Designing a minibinder against RsfS

Our target is the ribosomal silencing factor RsfS from Pseudomonadota.

Target sequence: MNLEEMKAAVVDALEDVKATDINVIDVSEMTSLTSCMIIASGSSNRQTKALADNVQKKLKEKGADINGVEGEREGEWVLVDLGDIVVHIMLPATRDYYNLEQLWGAAESRRHNAKAAG

Starting binder: MSLEQAIPIFRRFEGSKNPTKILAFLEIFLANNGFSDEELDELYRVLSELFPSLRDEFKEIIEKYKQ

This is the structural model for those sequences.
């Protein structure tokens, strides 16, 4: 399964459970340890857990390995490590608090929020 | 992003069994932000306390950005 197929499968799995503000960020020029970060919001702790479960299920069905999952007990920030893709599923308030997307160094990363699923 | 804004991100994953994500976050963070040698030394110290087993890896990555 190539990276573009994996990205599409993750976005589809997130949309299935109605994630919002899906942002797909290519980080392959910033680190050699992964290629893509996908950030999405769920409106409740239960929805973030359901989103993470569906990503894992759909990617496993397509033959991907799940390297790890963190934060699913609390559901405020669930991380699903797919190797070449790291998926972050967060409550909106948690996403604002950590400001994770600013890791790319600027507020201009907000264009990613407007172009979710791009 | 300042060091104070970034540190909670790293702290969120204290005790992680898969440290590769931590190193990726660090590389992305440093690739997109400029920091003084003093700020880089502070970052190294904080990360080494949070993830003692990754001290050598942190040093190697951070050294690339020192003046």
């Amino acid at each position: 399964m190539n990276l573009e197929e994996m990205k599409a499968a993750v976005v589809d799995a997130l949309e299935d459970v109605k994630a919002t503000d899906i942002n797909v960020i290519d980080v392959s020029e910033m680190t050699s340890l992964t290629s893509c970060m996908i950030i999405a919001s769920g409106s409740s702790n239960r929805q973030t857990k359901a989103l993470a479960d569906n990503v894992q299920k759909k990617l496993k069905e397509k033959g991907a390995d799940i390297n790890g999952v963190e934060g699913e007990r609390e559901g405020e920030w669930v991380l699903v490590d797919l190797g070449d893709i790291v998926v972050h599923i967060m409550l909106p308030a948690t996403r604002d608090y950590y400001n994770l997307e600013q890791l790319w160094g600027a507020a201009e990363s907000r264009r990613h929020n407007a172009k979710a699923a791009g | 992003m300042s060091l104070e804004q970034a540190i909670p991100i790293f702290r969120r994953f204290e005790g992680s069994k898969n440290p590769t994500k931590i190193l990726a976050f660090l590389e992305i963070f440093l690739a997109n932000n400029g920091f003084s040698d003093e700020e880089l030394d502070e970052l190294y110290r904080v990360l080494s306390e949070l993830f003692p087993s990754l001290r050598d890896e942190f040093k190697e990555i951070i050294e690339k950005y020192k003046q």

Every structure and outcome here is computed rather than measured, with each effect judged at a predicted interface.

We begin with I9M, in the binder's first helix, which leaves predicted binding about the same. Isoleucine rests against the target's Y98, L100 and L103, while methionine keeps L103 and trades the others for W77. This looks like an even exchange of hydrophobic contacts, and the starting binder remains our working design.

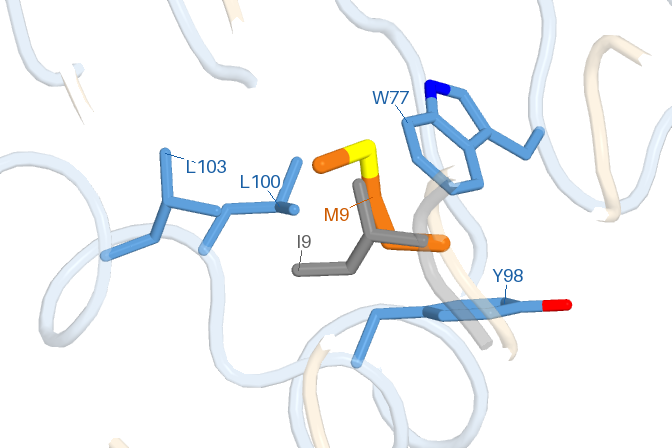
I9M, with the old side chain gray, the new one orange, and target residues W77, Y98, L100 and L103 blue. Only one of the repeated predictions is pictured each time, with dashes for its possible hydrogen bonds; the text counts only contacts that most of the models share.

E27G, in the second helix, is predicted to weaken binding greatly. The glutamate lies against the target's T31 and hydrogen-bonds to it, whereas the mutant cannot be placed on the target reliably. Glycine removes that side chain and may also loosen the helix. We keep E27.

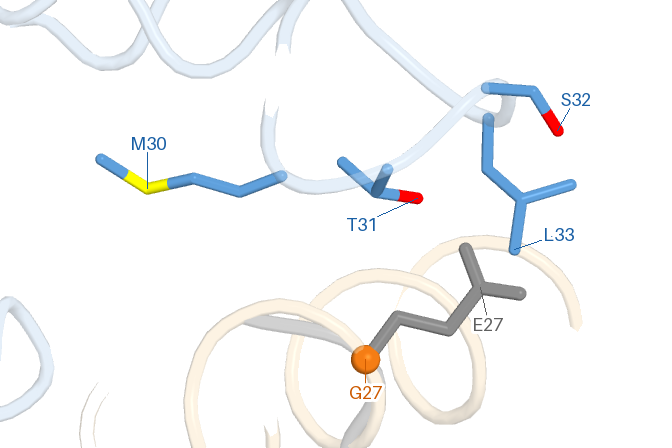
E27G laid onto the earlier pose, beside target residues M30, T31, S32 and L33.

K21V, also in the second helix, is predicted to strengthen binding. Lysine touches the target's L79 and forms a salt bridge with D81. Valine gives up the bridge, stays against both residues and adds V86. A compact hydrophobic group seems to suit this stretch of sheet better than a charge, and K21V enters the working design.

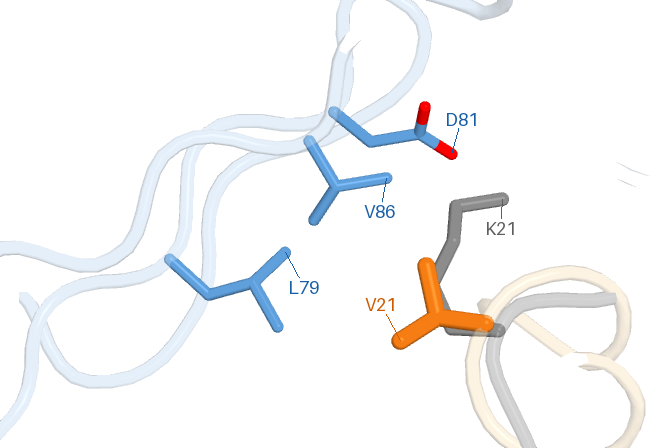
K21V with target residues L79, D81 and V86.

With N18S, in the loop between those helices, predicted binding weakens. Asparagine hydrogen-bonds to the target's D81; serine still touches D81 but bonds to E70 instead. The new bonds apparently fail to make up for the larger side chain, so N18 stays.

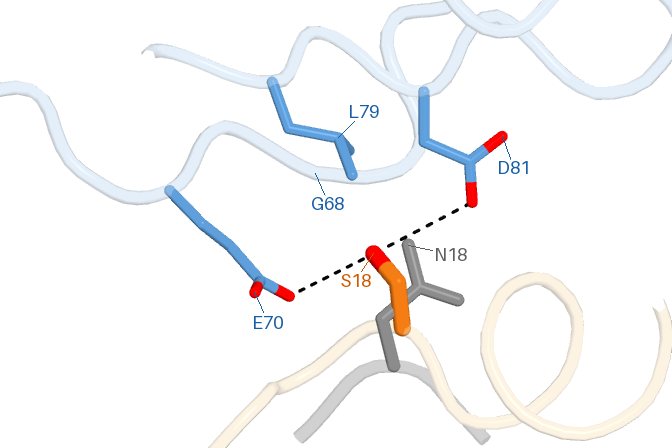
N18S with target residues G68, E70, L79 and D81.

Back in the second helix, E27A is predicted to weaken binding. In the working design, glutamate hydrogen-bonds to the target's T31 and the backbone of S32, and leans on L33. Alanine only grazes M30 and T31. Since alanine is comfortable in helices, this suggests that the glutamate's contacts themselves matter, and we retain it.

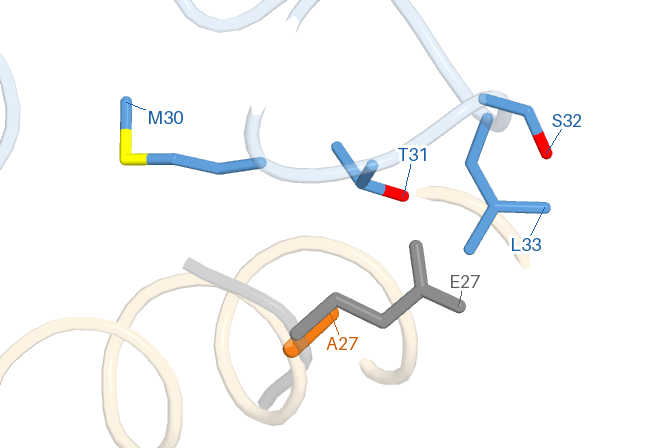
E27A with target residues M30, T31, S32 and L33.

Next door, I28T weakens predicted binding. Isoleucine sits among the target's V27, M30, T31, L103 and W104. Threonine loses L103 and gains a hydrogen bond to W104, probably a poor return for putting a smaller, polar group in a mostly oily pocket. I28 stays.

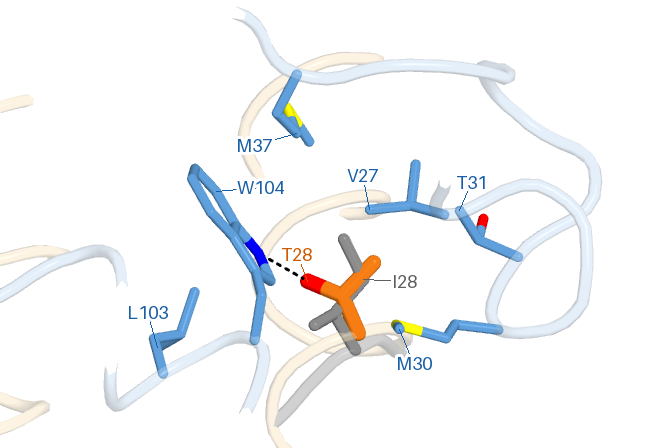
I28T with target residues V27, M30, T31, L103 and W104.

Now we combine R12K in the first helix, N18L in the loop and F25M in the second helix, and the prediction is stronger binding. Lysine loses arginine's hydrogen bond to the target's W77 backbone, but stays against W77 and Y98 and forms salt bridges with E74 and E76. Leucine exchanges the hydrogen bond to D81 for broader contact across the target's G68, E70 and D81. Methionine merely brushes the target's H88, where phenylalanine met both M37 and H88. We cannot credit any one mutation, and all three go forward.

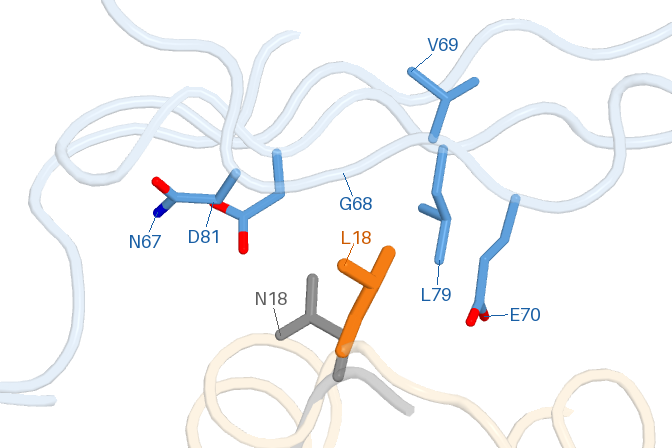
N18L with target residues G68, E70, L79 and D81.

I28Y is predicted to weaken binding sharply. Tyrosine hydrogen-bonds to the target backbone at L103 and W104, but loses isoleucine's contacts with V27, T31 and M37. Elsewhere, the binder's A24 comes away from the target's L33. The ring may be too bulky to settle into this pocket, so we keep isoleucine.

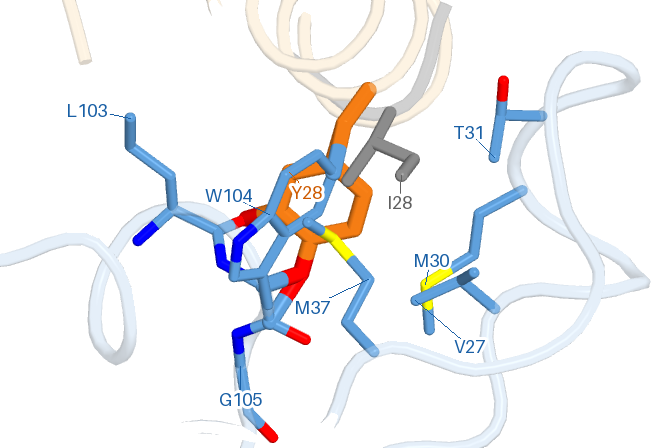
I28Y with target residues V27, M30, M37, L103 and W104.

Pairing K12L with F13I in the first helix gives much weaker predicted binding. Leucine still meets the target's W77 and Y98 but cannot form salt bridges with E74 and E76. Isoleucine keeps phenylalanine's contact with the target's W77 and loses L79. The missing charge is a plausible cause, though the mutations are not separated here. Neither is kept.

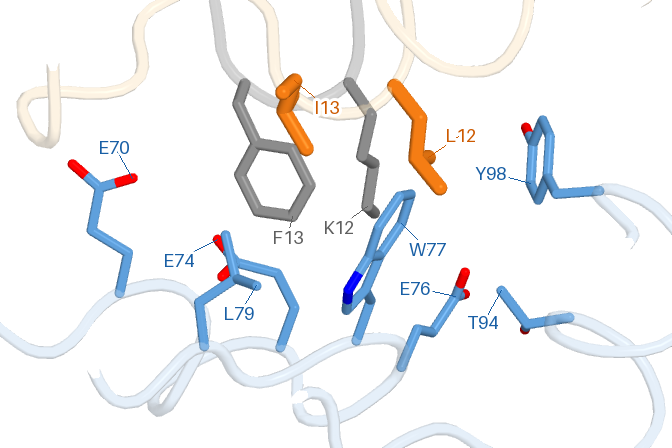
K12L and F13I with target residues E74, E76, W77, L79 and Y98.

The mutant carrying I9M, K17Y and N32I is predicted to weaken binding substantially. Methionine touches the target's L100 in place of L103, and tyrosine in the loop preserves lysine's backbone hydrogen bond to the target's E70. At the end of the second helix, isoleucine rests on the target's L103, where asparagine made only glancing contacts. These modest changes do not explain so large a loss. The working design stands.

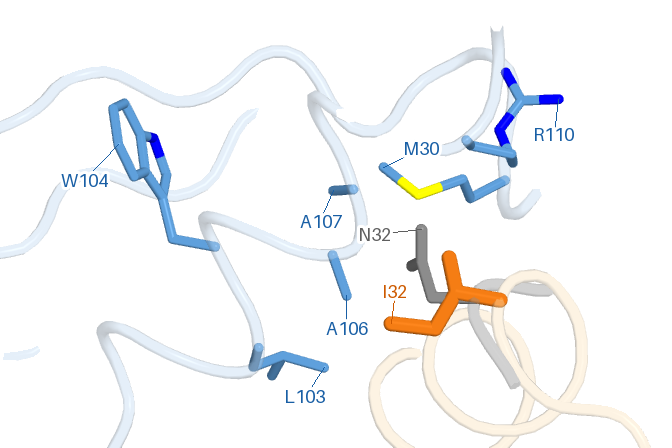
N32I with target residues M30, L103, W104 and A107.

F13L in the first helix and A31Y in the second together strengthen predicted binding. Leucine holds on to the target's W77 while losing L79, and tyrosine extends alanine's contact with the target's M30 to E29 as well. The added aromatic surface may help, as may leucine's fit, but neither is tested alone. Both join the working design.

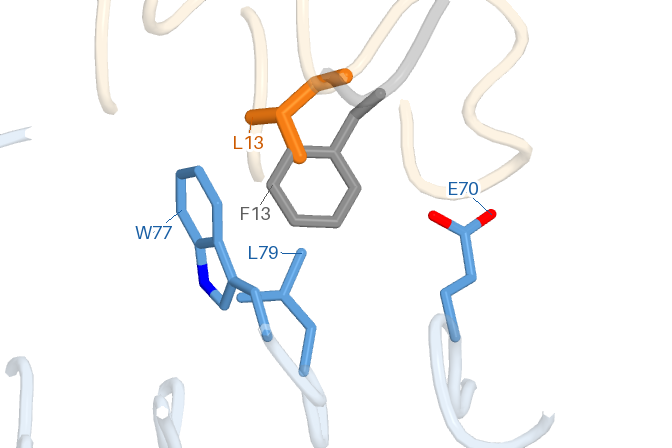
F13L with target residues E70, W77 and L79.

P8A, I9V and E38D together make little difference to predicted binding. In the first helix, alanine skims the target's Y98 as proline did, and valine keeps isoleucine's partners, W77, Y98 and L100. Binder position 38, in the third helix, has no lasting contact with the target either way. We adopt none of them.

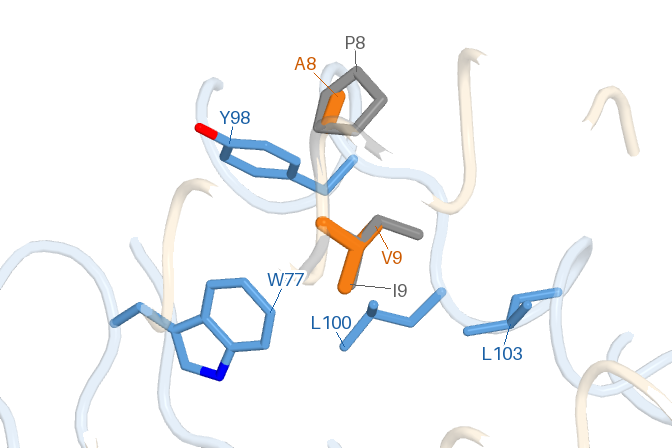
I9V and P8A with target residues W77, Y98, L100 and L103.

For I9R, the prediction is far weaker binding. Arginine leaves the target's W77, Y98 and L100 and makes only faint contact with N99 and Q102. That hydrophobic patch probably cannot accommodate a charge, so I9 stays.

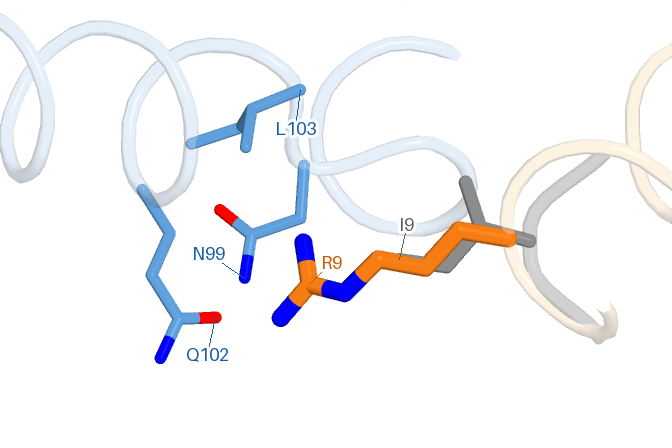
I9R, with the old binder laid onto the new pose, near target residues N99, Q102 and L103.

I9V on its own leaves predicted binding essentially unchanged. Valine is one carbon smaller, yet it still reaches the target's W77, Y98 and L100. The patch seems tolerant of modest changes among hydrophobic side chains, and the working design stays as it is.

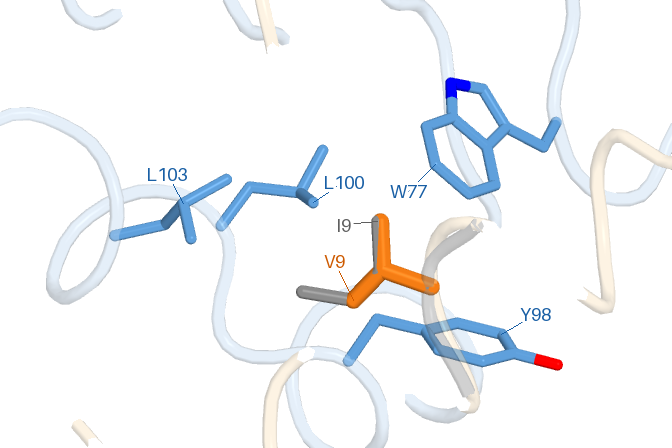
I9V with target residues W77, Y98, L100 and L103.

Combine S2K with I9V, and predicted binding holds level. Neither serine nor lysine, in the binder's opening loop, engages the target steadily, and valine covers the same patch as isoleucine. Neither mutation goes forward.

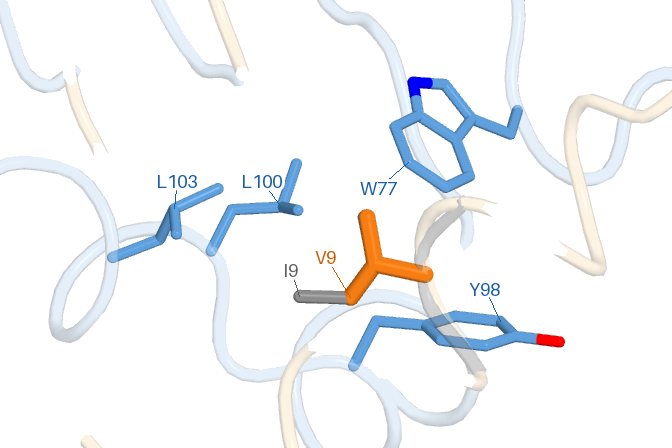
I9V in this mutant, beside target residues W77, Y98, L100 and L103.

K12Y, F29N and N32L together are predicted to weaken binding. Tyrosine stays against the target's W77 and Y98 but forfeits the salt bridge to E76. In the second helix, asparagine hardly reaches the target's L103, which phenylalanine covered. Leucine at binder position 32 swaps a hydrogen bond to the L103 backbone for contact with the target's M30 and W104. Any of these losses could contribute, and we set the mutant aside.

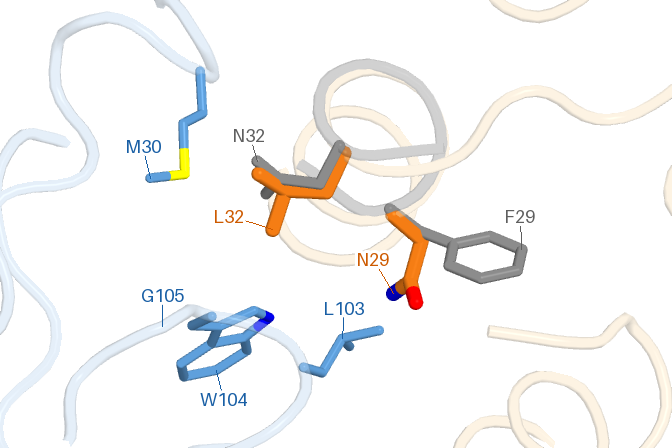
N32L and F29N with target residues M30, L103, W104 and G105.

With Q5H, E27F and I28W, predicted binding weakens greatly. Histidine, in the first helix, loses a marginal contact with the target's Q102. Phenylalanine lies against the target's T31 and L33 without glutamate's hydrogen bond. Tryptophan reaches the target's I25 but gives up T31 and L103. A lost bond and a crowded pocket would fit the earlier mutants at binder positions 27 and 28, though we cannot divide the blame. None is kept.

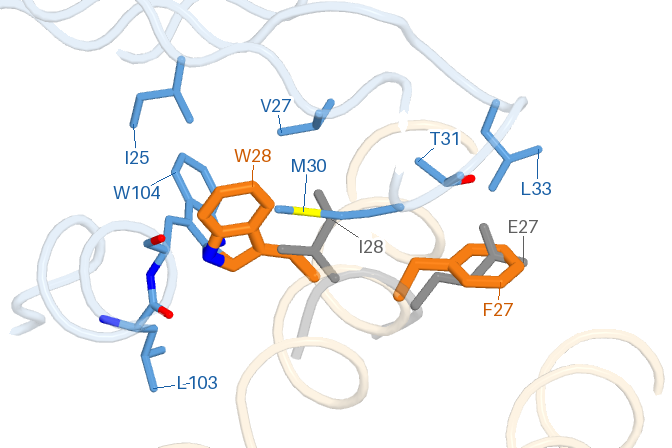
I28W and E27F with target residues I25, V27, M30, T31, L33, L103 and W104.

The best design overall therefore carries R12K, F13L, N18L, K21V, F25M and A31Y. It is predicted to bind far more strongly than the starting binder, and its interface is modelled with confidence.

Final binder: MSLEQAIPIFRKLEGSKLPTVILAMLEIFLYNNGFSDEELDELYRVLSELFPSLRDEFKEIIEKYKQ

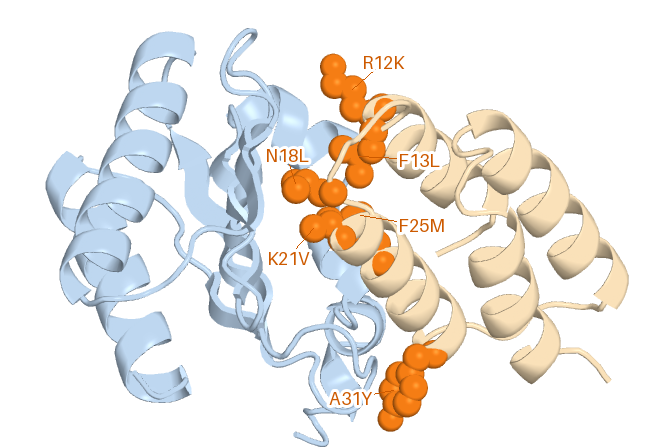
The whole final complex, with the target pale blue, the binder pale orange and the side chains that differ from the start as orange spheres.

So what does RsfS want from a binder? Along the first helix, the predictions favor a moderately sized hydrophobic residue at position 9, facing the target's W77, Y98 and L100. Isoleucine, valine and methionine serve about equally. They also favor lysine at 12, near the target's E76, and leucine at 13, although that evidence comes only from combined mutations. Over the target's sheet around L79 and D81, they favor valine at binder position 21 and, again as part of a combination, leucine at 18.

Further along the second helix, the predictions favor glutamate at 27, hydrogen-bonded to the target's T31, and isoleucine at 28, nestled among the target's V27, M30, L103 and W104. Tyrosine at binder position 31 may add useful surface nearby. They argue against arginine at 9, serine at 18, a stripped-down side chain at 27, and either a small polar residue or a bulky ring at 28, even when it brings a new hydrogen bond.